# Nanobody mutations against a DUF2019 domain-containing protein

Target, a DUF2019 domain-containing protein from Eubacteriales: MKDISKIIEDYRNSAVNHWKASCEGDHKTANKYYSRLTKIYKLFLGNREILESVLPQLINDNDYAVQTWASAHSLGLGFMKDEAESRLLFISNLPANEAPSFEAKMTLKVWKDKGTLTF

Starting nanobody, numbered sequentially along its chain: QVQLQESGGGLVQAGGSLRLSCAASGRFDEVKSVGWFRQAPGTEREFVAAILREDGSTYYADSVKGRFTISIDKAKNTVYLQMNSLKPEDTAVYYCAASETEIILASGDYWGQGTQVTVSS

Modelled complex:
């Protein structure tokens, strides 16, 4: 039995701490949380019901790091693509000290160039 | 786990060329993107170039377009940055970074130790 609330909490925690560790140059910690985000992505890939129960809430999270990761994953999964693109575009125009604006910009660039994202 | 080691930095006159190498060991087959970043004294780290491992797509900062070329030799698990028409403002420590996503992360997931490039007038 997958606990939807726990998955959402783990995703949020992982995205927030990934961004924090990245900003601090703590690559070991950043890699740890990246790996956790990737495990959750693979769960979405393998279970459409979980994807549909979890990802919409994460795309609409208050935290920009969560929004960025969730939007990137949504594009990779072919899910809520228009909303995910709009979210990444908005974030890409924010100050780099407030949001992962570079990551959002590059994710959009790759997406528009290839029409796919892989994780 | 991927380990990255840069090489090829050095001192060069303006207008000259250098080729940086980023040799990867470990689970490079899991890497989706590799990029070069640079940091000059008193500045923030900035993106230079990236390559996607699967199809070889490349991306460049505007400041280096037309002068720098990123490439990959999958057989050697090595990414190169060919730097031509070098300018004093290219002086920096250059870092190789890899990611297990096609999202090009400014922070990267795995980083090398850096290699110094110094371009003299």
């Amino acid at each position: 039995m997958k606990d939807i609330s726990k998955i959402i909490e783990d995703y949020r925690n992982s995205a927030v701490n990934h961004w924090k560790a990245s900003c601090e140059g703590d690559h070991k910690t950043a890699n740890k949380y990246y790996s956790r985000l990737t495990k959750i992505y693979k769960l979405f890939l393998g279970n459409r019901e979980i994807l549909e129960s979890v990802l919409p809430q994460l795309i609409n999270d208050n935290d920009y790091a969560v929004q960025t990761w969730a939007s990137a994953h949504s594009l990779g999964l072919g899910f809520m693509k228009d909303e995910a693109e709009s979210r990444l575009l908005f974030i890409s125009n924010l100050p780099a000290n407030e949001a992962p604006s570079f990551e959002a910009k590059m994710t959009l660039k790759v997406w528009k160039d290839k029409g796919t994202l892989t994780f | 786990q991927v380990q990255l080691q840069e090489s090829g930095g050095g001192l060069v006159q303006a207008g000259g060329s250098l080729r940086l190498s980023c040799a990867a060991s470990g689970r490079f087959d899991e890497v989706k993107s590799v990029g070069w970043f640079r940091q000059a004294p008193g500045t923030e780290r900035e993106f230079v170039a990236a390559i996607l491992r699967e199809d070889g797509s490349t991306y460049y900062a505007d400041s280096v377009k037309g002068r720098f070329t990123i490439s990959i030799d999958k057989a050697k698990n090595t990414v190169y940055l060919q730097m031509n028409s070098l300018k004093p403002e290219d002086t920096a420590v250059y870092y190789c970074a890899a990611s297990e996503t096609e999202i090009i992360l400014a922070s990267g997931d795995y980083w090398g130790q850096g290699t110094q490039v110094t371009v003299s007038s």

All structures and binding effects here are computed predictions, untested by experiment.

## Design 1: I104->W + Y110->F

Problem: Classify this CDR3 pair's predicted effect as affinity-enhancing, affinity-reducing or neutral.

Solution: Affinity-enhancing, by prediction, and this becomes the working design. W104 lies against target F102 and M106, as isoleucine did, while binder position 110 makes no lasting contact before or after. Binder F37 also gains target F102, and binder I103 gains target V110. The larger ring may cover this hydrophobic patch better, but the two mutations' contributions are not separated here.

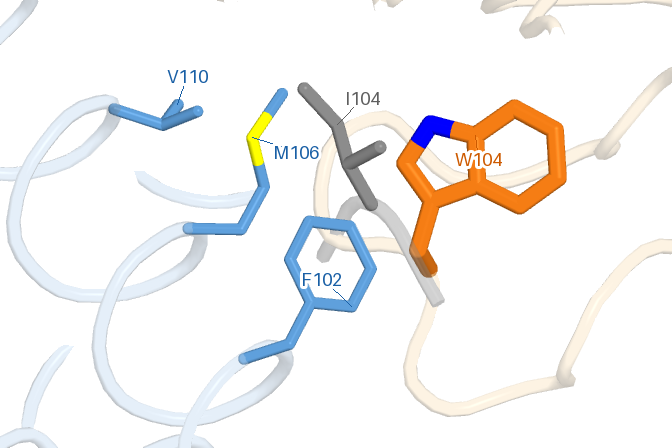
I104->W beside target F102, M106 and V110, with the old side chain gray, the new one orange and target residues blue. Here and below, any dashes link polar atoms that lie close in one sampled model; only those that persist from model to model count as bonds in the text.

## Design 2: L105->P + S107->G

Problem: Do these CDR3 mutations make the nanobody bind better?

Solution: No, predicted binding is worse, and both are dropped. L105 rests on target W69 and E103 and hydrogen-bonds through its backbone to target H18, while S107 only grazes the target. The variant cannot be placed reliably. Proline lacks a backbone NH and glycine adds flexibility, so either could unsettle the loop.

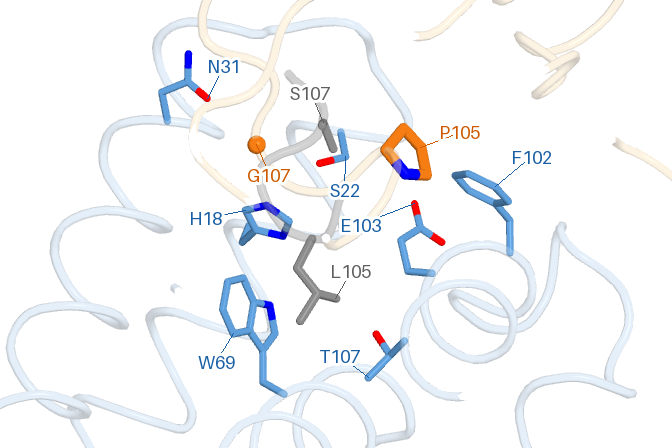
L105->P + S107->G, overlaid on the earlier pose near target H18, W69 and E103.

## Design 3: W104->L

Problem: What is the expected effect of leucine at this CDR3 position?

Solution: It is expected to diminish binding greatly, so W104 stays. Tryptophan covers target F102 and M106, whereas the leucine variant finds no convincing binding position. Both side chains are hydrophobic, which suggests that the patch favors a broad aromatic face.

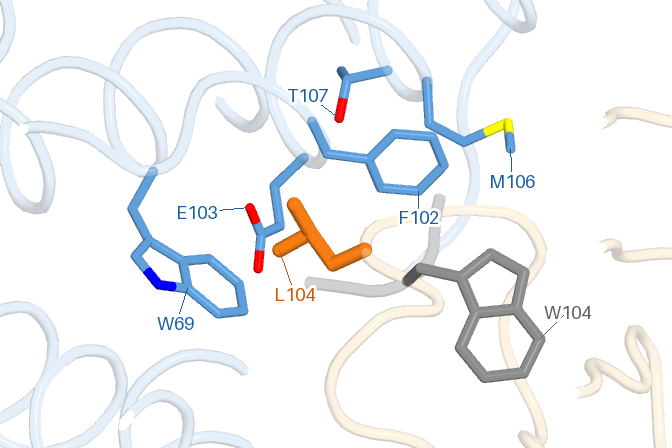
W104->L beside target F102, E103 and M106.

## Design 4: Y59->Q + D109->S

Problem: Is this pair predicted to be affinity-enhancing, affinity-reducing or neutral?

Solution: Affinity-reducing in the model, so neither mutation is kept. Y59 in CDR2 lies against target M106 and K109 and hydrogen-bonds to target D113. D109 in CDR3 hydrogen-bonds to target N31. The variant's placement is uncertain, and losing either the ring or the carboxylate could be responsible.

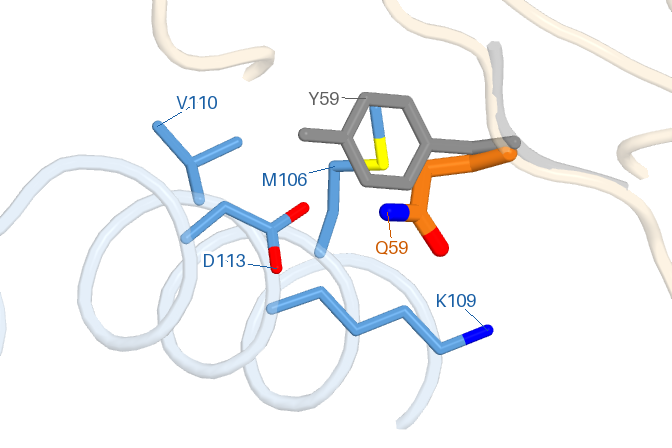
Y59->Q, overlaid on the earlier pose near target M106, K109 and D113.

## Design 5: L52->Y + E102->D

Problem: Does binding improve with these CDR2 and CDR3 mutations?

Solution: No, computed binding weakens, and the working design stands. Binder position 52 only brushes target K114 either way. Shortening E102 trades its salt bridge with K114 for packing against target V110 and L117 and hydrogen bonds to target T118. Binder D55 also loses its bridge to K114, and binder I103 loses V110. The new contacts apparently fail to repay those losses.

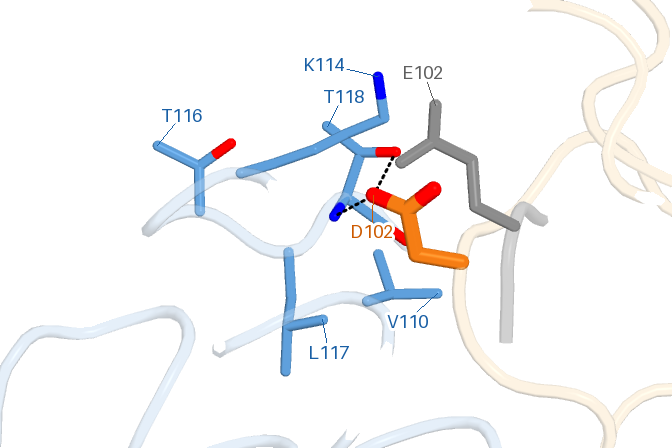
E102->D among target V110, K114, L117 and T118.

## Design 6: K32->T + L105->V

Problem: In brief, how should this pair affect binding?

Solution: It is expected to diminish binding and is set aside. K32 in CDR1 hardly reaches target T118, whereas L105 in CDR3 engages target H18, W69 and E103. Valine's shorter reach is a plausible cause, but the variant has no dependable pose and neither mutation is tested alone.

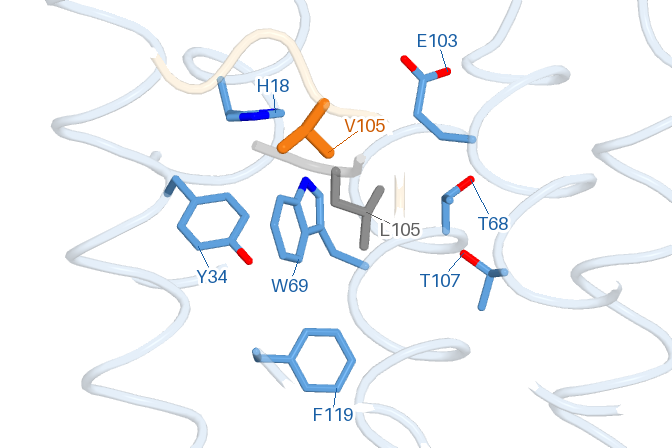
L105->V near target H18, W69 and E103.

## Design 7: S107->K

Problem: Classify this CDR3 mutation as enhancing, reducing or neutral for predicted affinity.

Solution: About neutral in the prediction, so the working design keeps serine. S107 skims target H18, S22 and H27, while the longer lysine lies against target N31 and Y34. Binder Y59 also gains packing with target D113. These added contacts bring no clear benefit.

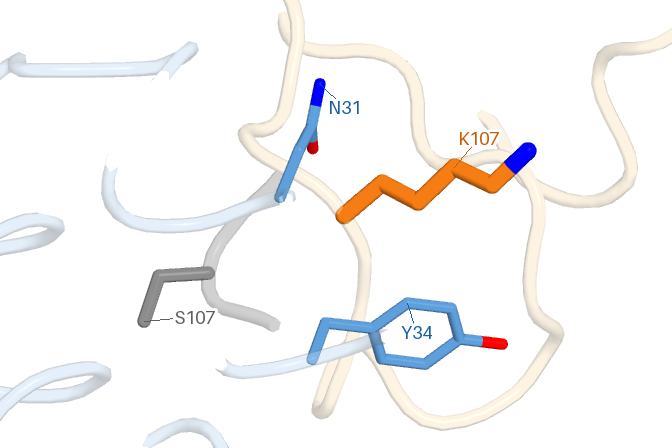
S107->K near target N31 and Y34, with the old binder overlaid on the new pose.

## Design 8: A106->G

Problem: Does removing this CDR3 methyl group help binding?

Solution: Yes, predicted binding goes up, and G106 joins the working design. Alanine's contact with target Y34 gives way to a backbone hydrogen bond with target H18, and neighboring binder L105 gains target T68. Glycine's small size and backbone freedom may let the loop settle closer against the target's helices.

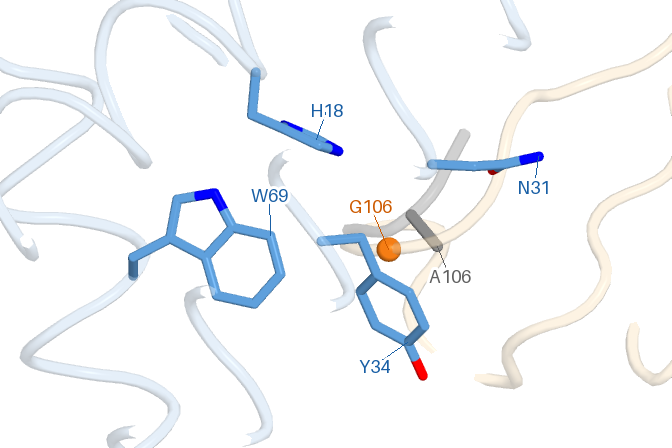
A106->G near target H18, Y34 and W69.

## Design 9: E102->D

Problem: What effect is expected from this CDR3 mutation alone?

Solution: It is expected to diminish binding sharply, so E102 remains. Glutamate forms a salt bridge with target K114, while aspartate only rests against target V110. The charge is unchanged but the side chain is one methylene shorter, so reach appears to matter.

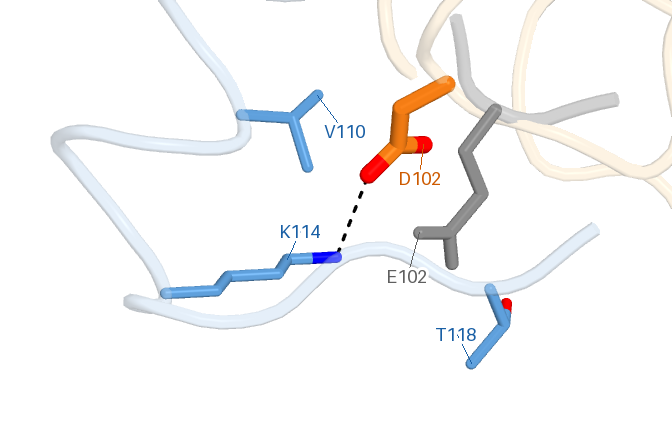
E102->D beside target V110, K114 and T118.

## Design 10: L52->D + L105->V

Problem: Is replacing these two leucines predicted to enhance affinity, reduce it or leave it unchanged?

Solution: Modeled affinity is greatly reduced, and both leucines stay. L52 in CDR2 lightly touches target V110 and K114, while L105 in CDR3 sits against target T68, W69 and E103. No trustworthy pose emerges for the variant. Valine may underfill its site, and aspartate may be costly near hydrophobic V110, but their shares are unknown.

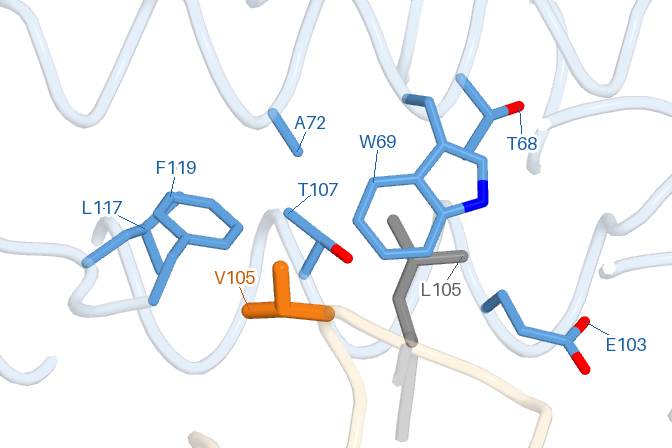
L105->V near target T68, W69 and E103.

## Design 11: L105->D + S107->D

Problem: Do two more aspartates in CDR3 strengthen binding?

Solution: No, predicted binding is far worse, and the pair is discarded. L105 packs against target T68, W69 and E103, and S107 grazes target N31 and Y34. The variant cannot be positioned with confidence. One plausible reason is that D105 removes hydrophobic surface while bringing negative charge near target E103.

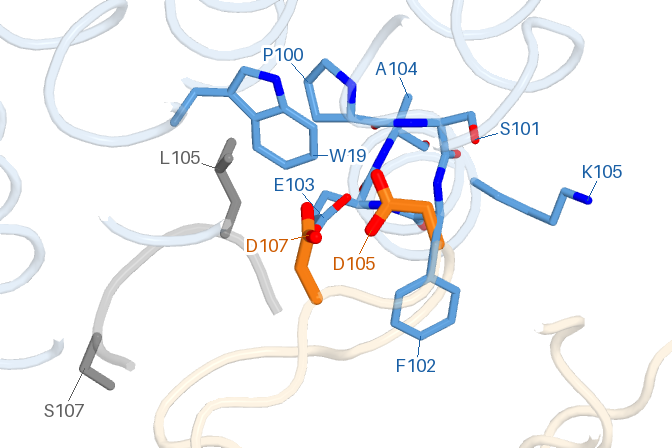
L105->D + S107->D, overlaid on the earlier pose, with target W19, F102 and E103.

## Design 12: Y59->I + G106->L

Problem: What should these CDR2 and CDR3 mutations do to binding?

Solution: They are expected to diminish it greatly and are not retained. Y59 spans target M106, K109, V110 and D113, hydrogen-bonding to the last, but isoleucine keeps only K109. Binder L106 replaces glycine's hydrogen bond to target H18 with packing against target H18, W69 and E103. Elsewhere, binder T101 gains target Y34, while binder I103 and L105 lose target M106 and T68, respectively. Lost hydrogen bonds and loop crowding could both contribute.

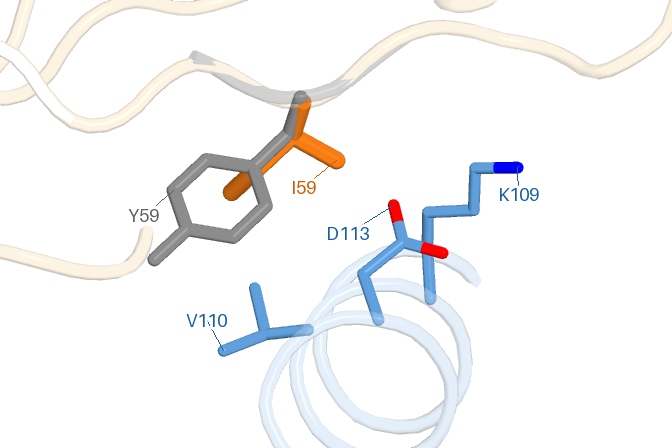
Y59->I near target K109, V110 and D113, with the old binder overlaid on the new pose.

## Design 13: W104->L

Problem: With binder G106 present, classify this mutation's predicted effect on affinity.

Solution: Strongly affinity-reducing in the model again, so tryptophan stays. W104 lies on target F102 and M106, but leucine merely brushes target F102 and E103. Although binder T101 gains target Y34, binder I103, L105 and G106 lose their respective contacts with target M106, T68 and H18. The indole ring seems to help seat the surrounding loop.

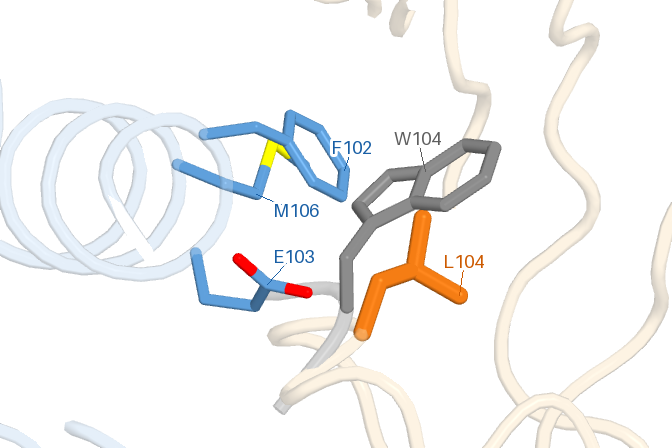
W104->L alongside target F102, E103 and M106.

## Design 14: I103->E

Problem: Does glutamate at this CDR3 position give better binding?

Solution: No, computed binding is much weaker, and I103 is retained. Isoleucine nestles among target M106, T107, V110 and F119. The variant yields no reliable pose, probably because this largely nonpolar site offers little compensation for stripping water from a carboxylate.

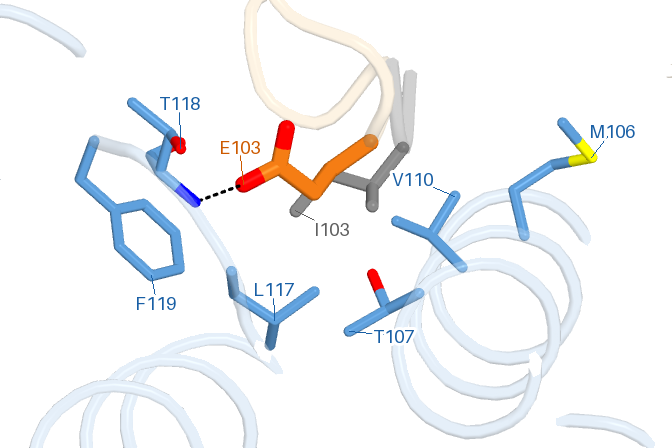
I103->E among target M106, T107, V110 and F119.

## Design 15: S107->K

Problem: What is expected of this mutation now that binder position 106 is glycine?

Solution: It is expected to enhance binding, and K107 enters the working design. Serine scarcely reaches target N31 and Y34, whereas lysine's long chain lies against both. The same mutation is about neutral beside binder A106, so the neighboring residue matters. Glycine may let the loop accommodate lysine more easily, though lysine's contacts, alike in both cases, do not explain the difference.

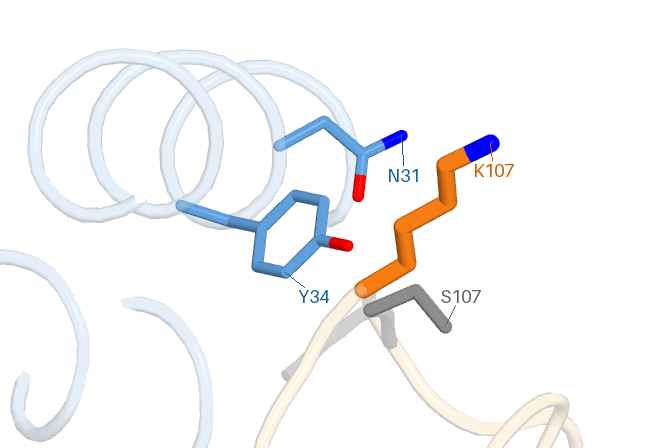
S107->K beside target N31 and Y34.

## Design 16: L105->R

Problem: Is arginine here in CDR3 predicted to be affinity-enhancing, affinity-reducing or neutral?

Solution: Strongly affinity-reducing, by prediction, so leucine stays. R105 leaves leucine's site on target T68, W69 and E103, packing against target F119 and hydrogen-bonding with target H18 and T118. The nanobody shifts and gains contacts, including a salt bridge from its D62 to target K105, but its F37, E44 and A50 lose target F102, N97 and M106, respectively. The long, charged side chain probably fits the original site poorly.

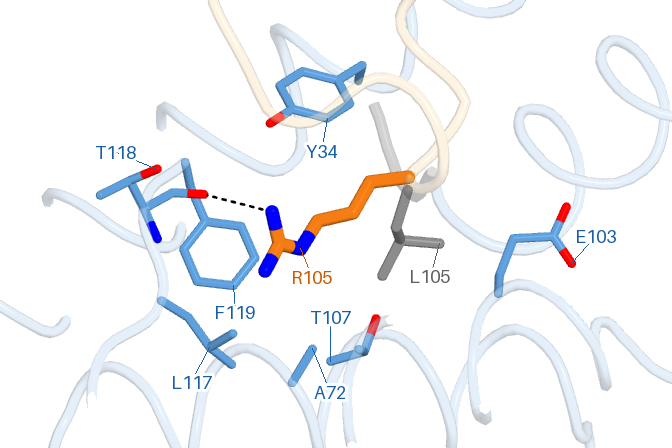
L105->R near target E103, T118 and F119.

## Design 17: E102->D

Problem: With binder K107 in place, does aspartate improve binding?

Solution: No, predicted binding is again far worse, and glutamate is kept. The salt bridge to target K114 gives way to contact with target V110, and binder A50 loses target M106. Every D102 variant lacks this bridge, supporting the inference that it needs glutamate's length.

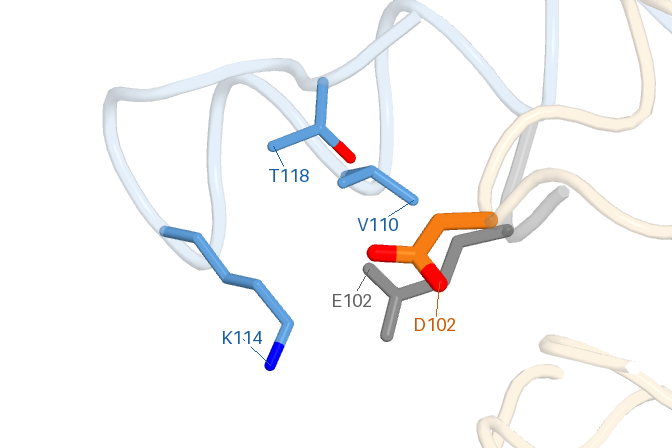
E102->D near target V110, K114 and T118.

## Design 18: T101->A

Problem: Briefly, what is the expected effect of trimming this CDR3 threonine?

Solution: It is expected to diminish binding greatly, so T101 remains. Threonine has no persistent target contact, and alanine only grazes target Y34. Yet the nanobody moves: its A50 and W104 lose target M106, its Y59 loses the hydrogen bond to target D113, and its W111 gains target H27. Direct contacts at position 101 do not explain this; threonine may support the loop's shape.

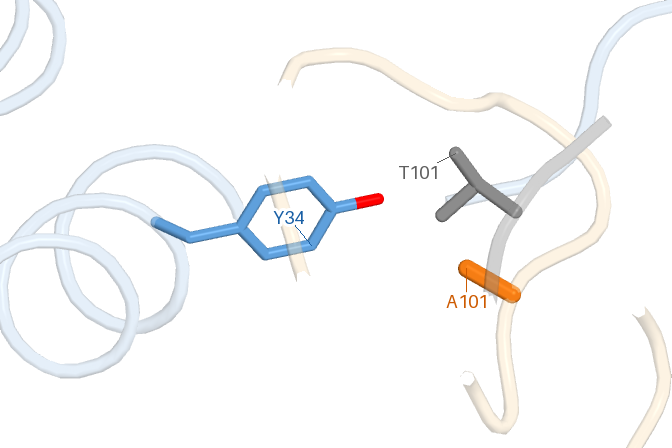
T101->A beside target Y34.

## Design 19: G108->V

Problem: Classify this CDR3 mutation as raising, lowering or preserving predicted affinity.

Solution: Predicted affinity falls steeply, and glycine stays. The backbone hydrogen bond to target N31 survives, but the nanobody repositions. Its K32, D62 and W104 gain target T118, K105 and V110, while its F37, E44 and A50 lose target F102, N97 and M106, respectively. Branched valine may disfavor a loop conformation that glycine permits.

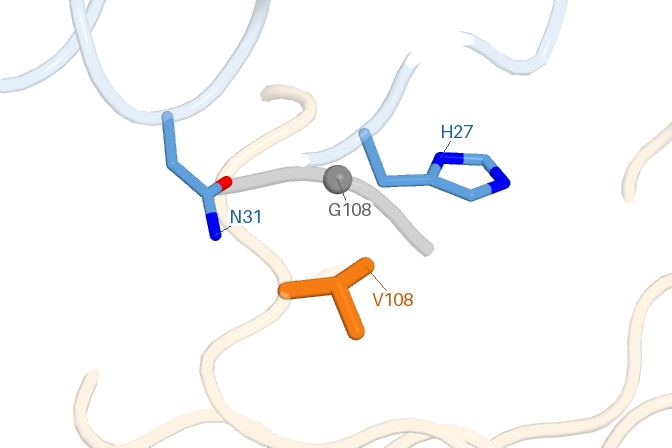
G108->V near target H27 and N31.

## The final design: I104->W + A106->G + S107->K + Y110->F

Design 15 is the best overall, with a confidently modeled interface and far better predicted binding than the starting nanobody.

Final sequence: QVQLQESGGGLVQAGGSLRLSCAASGRFDEVKSVGWFRQAPGTEREFVAAILREDGSTYYADSVKGRFTISIDKAKNTVYLQMNSLKPEDTAVYYCAASETEIWLGKGDFWGQGTQVTVSS

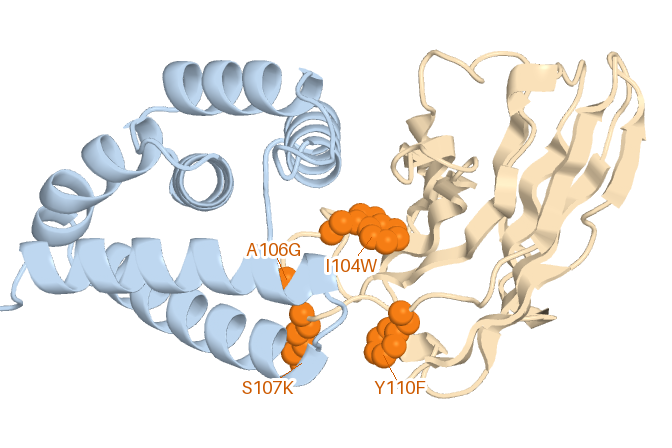
The whole final complex, with the target pale blue, the binder pale orange and side chains that differ from the start as orange spheres.

## What this target wants from a binder

The predictions favor a hydrophobic center in CDR3: I103 among target M106, T107, V110 and F119, a large aromatic W104 on target F102 and M106, and L105 against target T68, W69 and E103. Framework F37 and F47 add further cover for target F102.

Next along the loop, they favor glycines at 106 and 108, whose backbones hydrogen-bond to target H18 and N31, and a lysine between them that reaches target N31 and Y34. At target K114, they favor salt bridges from binder E102 and D55. Binder Y59 offers both a ring for packing and a hydrogen bond to target D113, and binder F110 ends up against target H27, though neither position is tested alone.

The predictions argue against charged residues at binder positions 103 and 105, leucine at 104, aspartate at 102 and added bulk at either glycine. They also favor keeping T101, since a residue with no lasting target contact may still hold the binding loop in shape.